An aspartate in a surface loop of a Bacillota pseudouridine synthase presented its charged side chain to the nanobody considered here. The site around it also included a hydrophobic patch of valine, isoleucine and methionine, and a short strand near the enzyme's C terminus. All structures and outcomes below were computed rather than measured, with each effect obtained by comparing how a structure prediction model rated the interfaces.

Target sequence: MKDLYYILMYNNLGNVKECKTLIKHGLIQVNGVVETNCKRKIQEEDVLIYQGKMLKSQPFHYLMLNKPQGYLCANKDEKEKCVVDLIDYPDCFCLGRLDRDTTGLLILTNDKSLKKLLLPQNHVEKTYLVETKERLNKEDQEAFKRGIIIDQKIQCLPAKLEIIDDYHGYVTIEEGKYHQIKKMFLSLKNEVVSLKRISFDEIFLDENLSEGMSRPLNKEERNKLIKKAAQY

Starting nanobody: QVQLVESGGGMVQPGGSLRLSCAASGFTFRLYLTSWVRRAPGKGPEWVSYIGNNGYKKLYADSVKGRFTISRDNAKNTLYLQMNSLKPEDTALYYCARIERRTREMAYWGQGTQVTVSS

Computed backbone of the complex, before any changes:
Amino acid sequence: MKDLYYILMYNNLGNVKECKTLIKHGLIQVNGVVETNCKRKIQEEDVLIYQGKMLKSQPFHYLMLNKPQGYLCANKDEKEKCVVDLIDYPDCFCLGRLDRDTTGLLILTNDKSLKKLLLPQNHVEKTYLVETKERLNKEDQEAFKRGIIIDQKIQCLPAKLEIIDDYHGYVTIEEGKYHQIKKMFLSLKNEVVSLKRISFDEIFLDENLSEGMSRPLNKEERNKLIKKAAQY
Amino acid sequence: QVQLVESGGGMVQPGGSLRLSCAASGFTFRLYLTSWVRRAPGKGPEWVSYIGNNGYKKLYADSVKGRFTISRDNAKNTLYLQMNSLKPEDTALYYCARIERRTREMAYWGQGTQVTVSS
């Protein structure tokens, strides 16, 4: 928990002296009440208001989005819809981007220390539900296990295909090459019809989170990501 | 253009209830955070309640917590405030506000709805 004046500094309202002055002059409301104590501890759920602006109550945000089809993992695009348009804190970046037409679990945060989880040498696991055009078979599972060559020259790391039925499987990878899962199936003379990310590391898509909706990560989920990133 | 039209205010005795509505049009309502704010006579704006765009996160001012319930219906582009156990100090002009995404300013487009609590 941080003192109120530190939170104002995170919101770019000035240096220490300037932020304390704003508070002492009664210009800051906390939960609808003017607060003049510069050292008031600010909780995550507190609502801070200055001159009609709702300030961020904490410096870092961690969000889960059930990404719908058709949205880009970008901060801004002139023509295309962006995932940041679907969340409460649009200054976040995507932790492990999903393609425009890929759906499912997307984590967004402004905590740049978590970018370590995206480095390929750290082998963070991601699991996807895949639907394919052609039947899946046991030979496909063995090919994933050995590591599939994509683009006729690029060796992928060993991966896992768990067949659910003839046209559906779970795919677990520990890297994130461009369009990797789609290219892996192309190498097997198959085609991905739909792709949905189910998990990123130990974080699973919340089954109660409707497509297009977001929520904050709970404390357990946040701690898992922070602890994982700290290992690197 | 962007419109937020408040309704549901009125006169009520202490302990009574009212339900305020805010009809939104001219923008994609489901993408915006929204709040209720009130102005009592001779006072500046006081934030009352906040609701996230999907209805998941709901926050309340300490003065109304436990008595007021915010909700939204994204299919009907409508924001609600259920006010129970009303007190004279709840007397105010109530506005709904859209929270602007990049500036985080509370933006008002309506005239508000008057709530008067007196015996």

Residues are numbered sequentially along each chain, not by an antibody scheme. In the starting complex, L33 of the binder's CDR1 lay against that aspartate, target D88. CDR2 reached the target strand at M213 to R215, while CDR3 made backbone hydrogen bonds to target G52 and M54. The binder's framework also took part, with W47 covering target N31, V47 and I49. Each trial made one or more replacements in the running best and was judged against it.

Trial 1 combined L31G/N54S/M106I, and predicted binding was stronger. In CDR3, I106 kept the methionine's contacts with target I49 and G52, including the backbone hydrogen bond to G52, and also reached target M54. A branched hydrophobic side chain plausibly suited this nonpolar patch. In CDR2, S54 preserved the hydrogen bond to the backbone of target S214, while position 31 in CDR1 only grazed the target before and after. Elsewhere, binder N53 gained a hydrogen bond to the backbone of target L86, and binder E105 lost contact with target K53. No single replacement could be credited, and all three were carried forward.

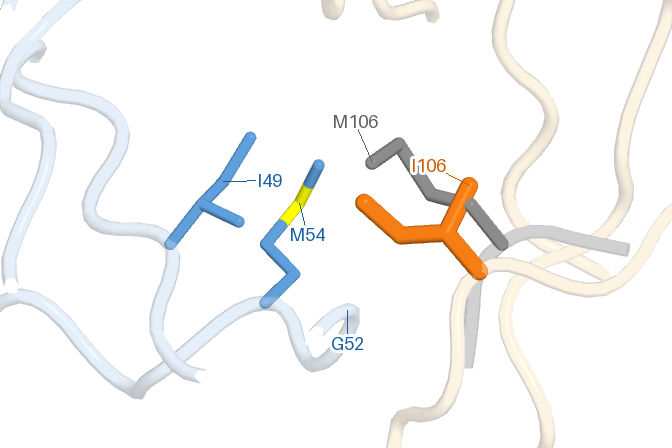
M106I beside target I49, G52 and M54, with the old side chain in gray, the new one in orange and target residues in blue. In every panel, a dashed line is a polar contact in that particular model; only those that persist from model to model count as bonds in the text.

In trial 2, R30E ranked lower than the running best. The CDR1 arginine had rested against target L86, probably using the hydrocarbon part of its long side chain. Glutamate is shorter and would bring a negative charge toward a stretch containing target D85 and D88. Either change might have mattered, but the model could not place the variant reliably, so its contacts were unknown.

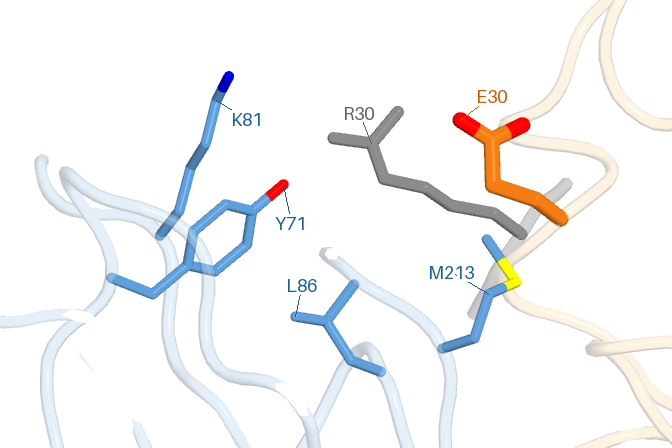
R30E with target Y71, K81, L86 and M213.

Trial 3 tested R30G at the same position, and predicted affinity fell. Glycine left no side chain to meet target L86, and the binding geometry was again uncertain. Since a neutral replacement also did harm, charge repulsion alone could not explain both results. Loss of the arginine's reach or positive charge fitted both, and R30 stayed.

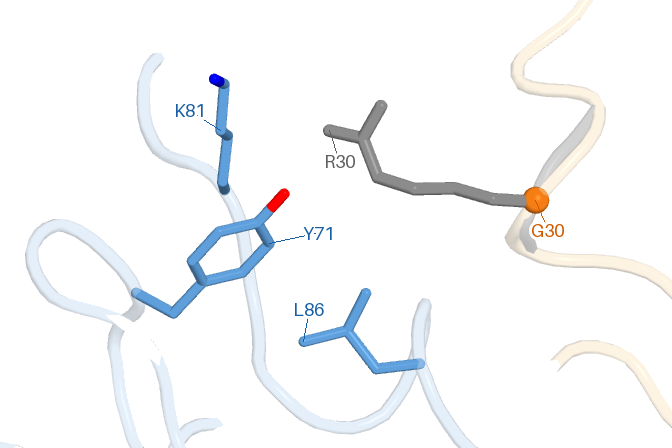
R30G laid onto the earlier design's pose, near target Y71, K81 and L86.

With Y50Q, trial 4 produced a design far less likely to bind, by the model. The CDR2 tyrosine had lain against target M54, and aromatic rings make good partners for the polarizable sulfur of methionine. Glutamine can form hydrogen bonds but offers no comparable flat surface. No dependable structure emerged, so the importance of the ring remained an inference, and the tyrosine was kept.

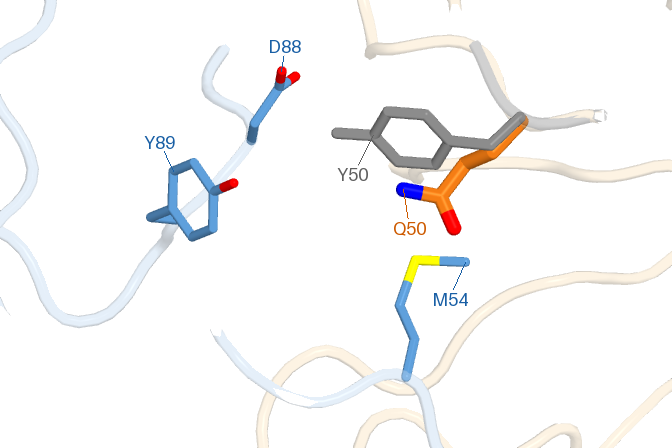
Y50Q superimposed on the earlier design's pose, with target M54, D88 and Y89.

Trial 5 introduced R104K, which was predicted to destabilize the complex greatly. This CDR3 arginine had paired its backbone with that of target M54 and made a further hydrogen bond to the same residue's backbone. Lysine retains the positive charge, but its single amine cannot reproduce the planar array of donors in a guanidinium group. Although the variant's placement was unresolved, the result suggested that charge alone was insufficient here. R104 remained.

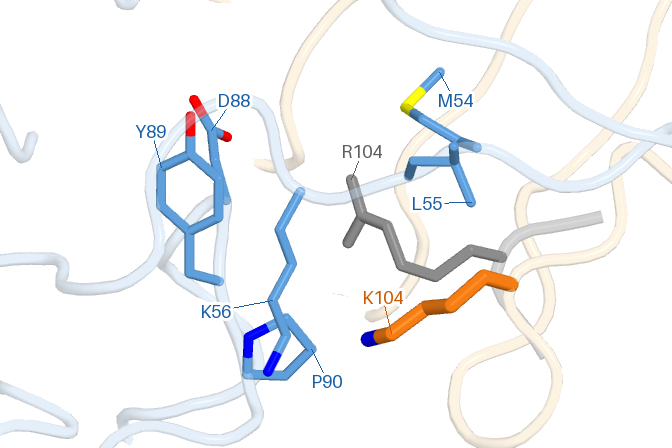
R104K among target M54, L55, K56, D88, Y89 and P90.

After Y56M in trial 6, predicted binding was much weaker. The tyrosine, in CDR2, had leaned on target R215 and P216. Both arginine and proline associate well with aromatic faces, which a flexible methionine lacks. The model settled on no trustworthy arrangement for the variant, but loss of the ring was a reasonable explanation, and the replacement was dropped.

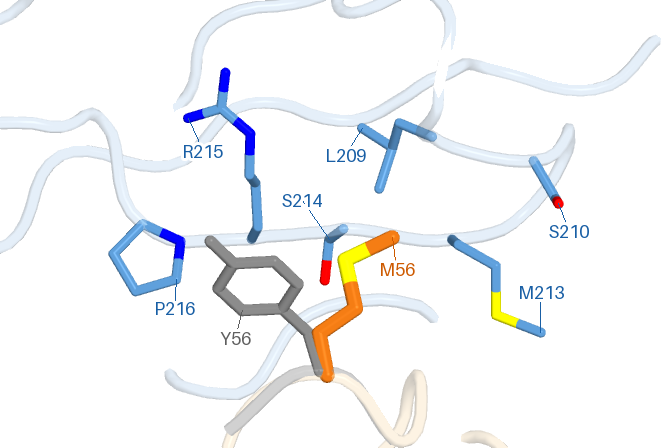
Y56M laid onto the earlier design's pose, beside target M213, S214, R215 and P216.

Trial 7 made the replacement R101L, and predicted affinity fell sharply. In the running best, this CDR3 arginine lay against target D85, formed a salt bridge with it and donated a hydrogen bond to the backbone of target V84. A leucine side chain can make neither polar interaction, which probably accounted for the loss, though its own contacts could not be established. The arginine was retained.

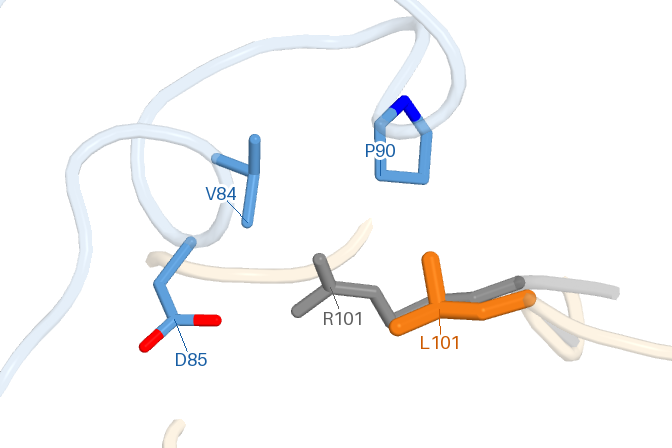
R101L overlaid on the earlier design's pose, with target V84, D85 and P90.

The combination Y50H/T103R/I106L in trial 8 ranked far lower. Histidine put a smaller, more polar ring where binder Y50 had met target M54. In CDR3, arginine replaced a threonine that had only brushed target K53, possibly bringing like charges together, and leucine shifted the branching of the side chain that had fitted against target I49, G52 and M54. Without a reliable structure or separate tests, the damage could not be apportioned, and none of the three was kept.

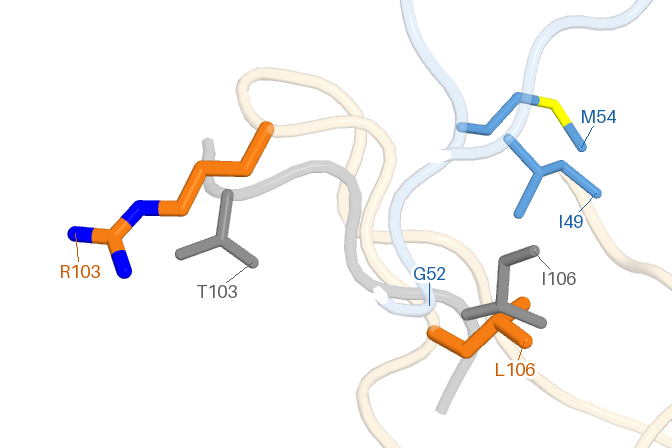
I106L and T103R laid onto the earlier design's pose, near target I49, G52 and M54.

Trial 9 joined L33F/R101S/I106L, and the model judged the result much less likely to bind. Phenylalanine added bulk where binder L33 had touched target D88, serine removed the arginine's salt bridge to target D85, and leucine again altered the side chain facing the hydrophobic patch. The variant could not be positioned with confidence. Trial 7 made the loss of R101 a plausible contributor, but the other replacements were not isolated, and the running best stood.

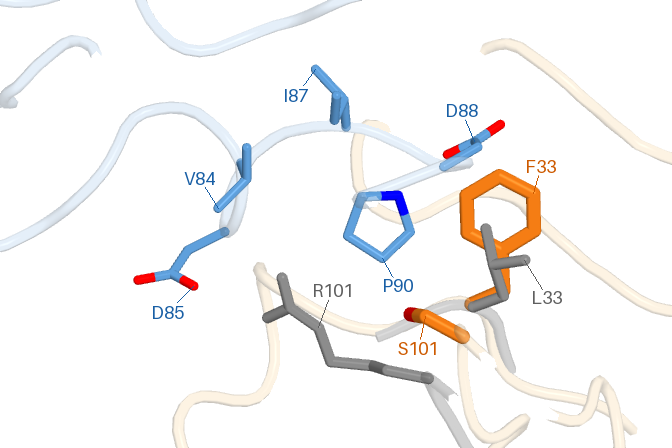
R101S and L33F superimposed on the earlier design's pose, with target V84, D85, I87, D88 and P90.

In trial 10, L33A made predicted binding much stronger. Leucine had pressed a nonpolar side chain against target D88, whereas the alanine engaged that residue through a backbone hydrogen bond. Binder Y50 also gained a hydrogen bond to D88, binder R104 gained one to its backbone, and binder R30 came into contact with target M213. The leucine had probably crowded the aspartate and kept polar partners away, so that a smaller side chain allowed a better fit for several neighbors. L33A was carried forward.

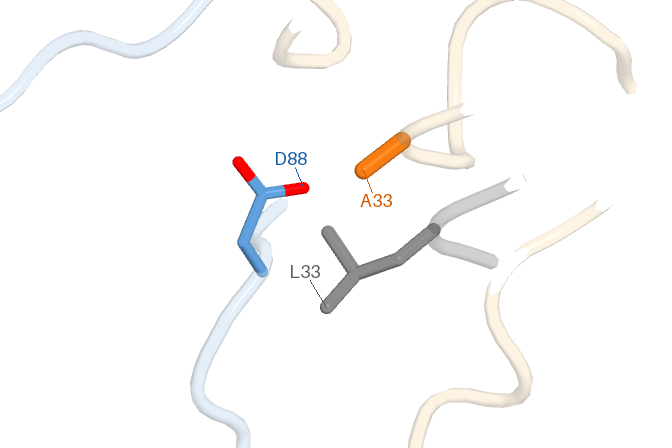
L33A beside target D88.

Trial 11 added K57E, and predicted affinity rose. The CDR2 lysine had made only glancing contact with target E44, Y89 and P216. Glutamate formed a hydrogen bond with target Y89, whose hydroxyl is a natural donor to a carboxylate. Binder N53 gained contact and a backbone hydrogen bond with target D88, and binder D62 settled against target N31, although binder Y50 lost its hydrogen bond to D88. The benefit may have come from both the new bond and these adjustments, and this variant became the running best.

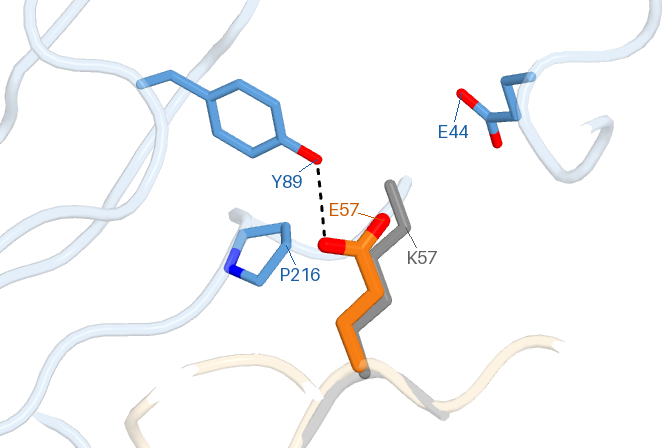
K57E with target E44, Y89 and P216.

L59S, in trial 12, left predicted binding about the same. The CDR2 leucine had rested on target E45 and V47, and serine instead made a hydrogen bond to the backbone of E45. The bond from binder E57 to target Y89 disappeared, as did the close fit of binder D62 against target N31. Gains and losses apparently balanced, and L59 was retained.

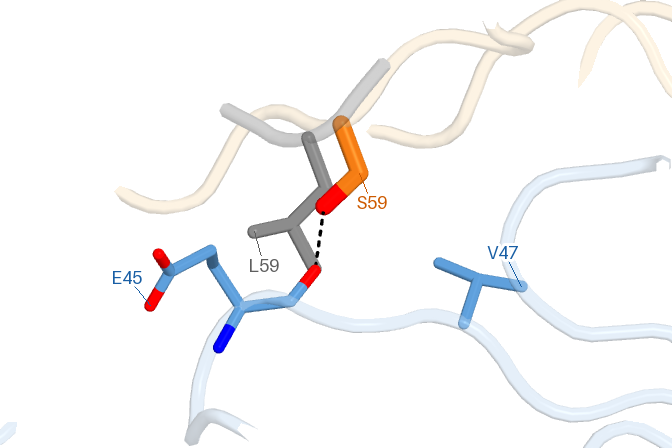
L59S next to target E45 and V47.

Trial 13 restored a starting residue with S54N, and the design ranked about level with the running best. Serine and asparagine both touched target M213 and hydrogen-bonded to the backbone of target S214, so either small polar side chain seemed adequate. Binder R101 gained a hydrogen bond to the backbone of target V84 without evident benefit. S54 stayed.

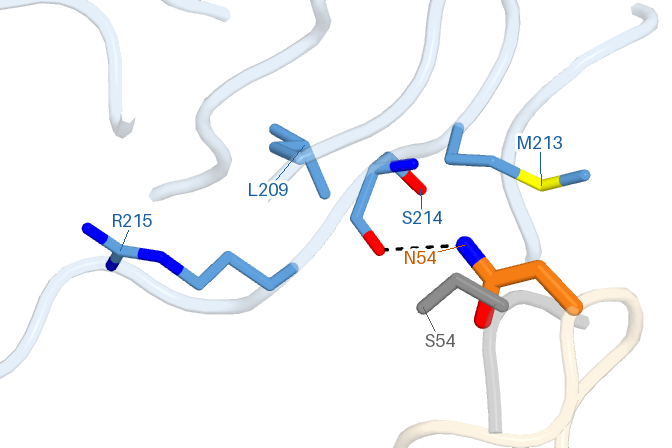
S54N with target L209, M213, S214 and R215.

In trial 14, S54F/Y56D/L59K was predicted to destabilize the complex. The binder shifted, and its F54 lay against target R215 without the serine's hydrogen bond to target S214. Binder D56 gave up the tyrosine's contact with R215 and only skimmed target N218 and K219. Binder K59 still met target E45 and V47 and added a hydrogen bond to the backbone of target E44, but binder N53 lost its hold on target L86 and D88. Disturbance across CDR2 probably outweighed the added bond, although no one replacement could be blamed. The set was discarded.

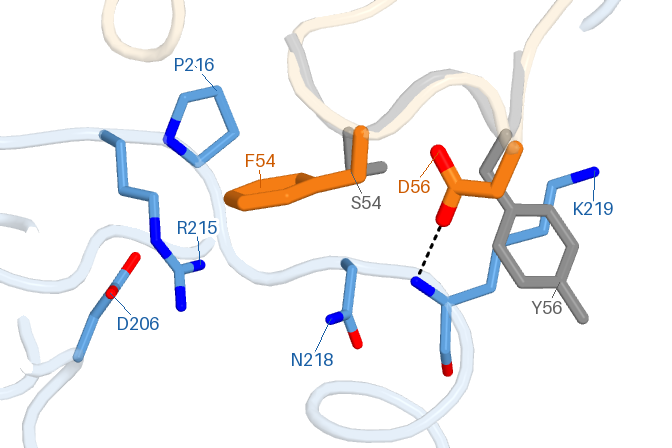
S54F and Y56D, with the old binder laid onto the new pose, near target D206, R215, P216, N218 and K219.

The best design overall was that of trial 11, which carried L31G/L33A/N54S/K57E/M106I. It ranked far higher than the start, and its interface was predicted with confidence.

Final nanobody: QVQLVESGGGMVQPGGSLRLSCAASGFTFRGYATSWVRRAPGKGPEWVSYIGNSGYEKLYADSVKGRFTISRDNAKNTLYLQMNSLKPEDTALYYCARIERRTREIAYWGQGTQVTVSS

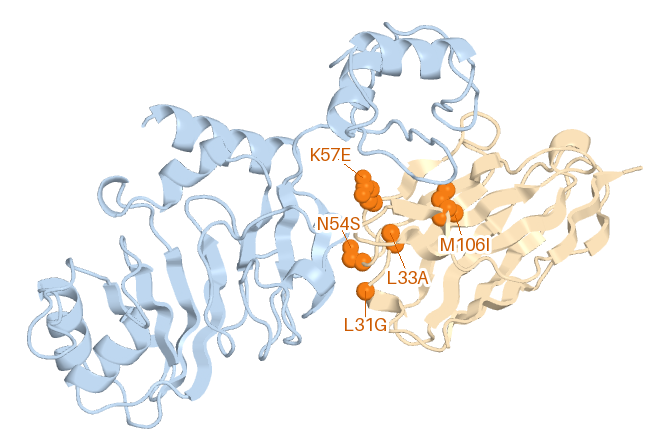
The whole final complex, with the target in pale blue, the binder in pale orange and side chains that differ from the start as orange spheres.

For this target, the predictions favored room and polar partners around the loop bearing D88 and Y89. That meant a small alanine rather than leucine at binder position 33 and glutamate rather than lysine at 57, with binder N53 supplying hydrogen bonds nearby. The target's hydrophobic patch was covered by binder W47, Y50, I99 and I106, and its adjoining backbone paired with binder positions 104 and 106. Tyrosine was preferred at binder position 50, against target M54, and at 56, against target R215. Arginine was preferred at binder positions 30, 101 and 104, although R101 lay against target P90 in the final model, so its earlier salt bridge was not a constant feature.

Binder position 54 accepted serine or asparagine, and 59 accepted leucine or serine. The changes to avoid, according to the predictions, were nonpolar bulk against target D88, loss of the aromatic ring at binder position 50 or 56, and replacement of those three arginines, even by lysine at 104.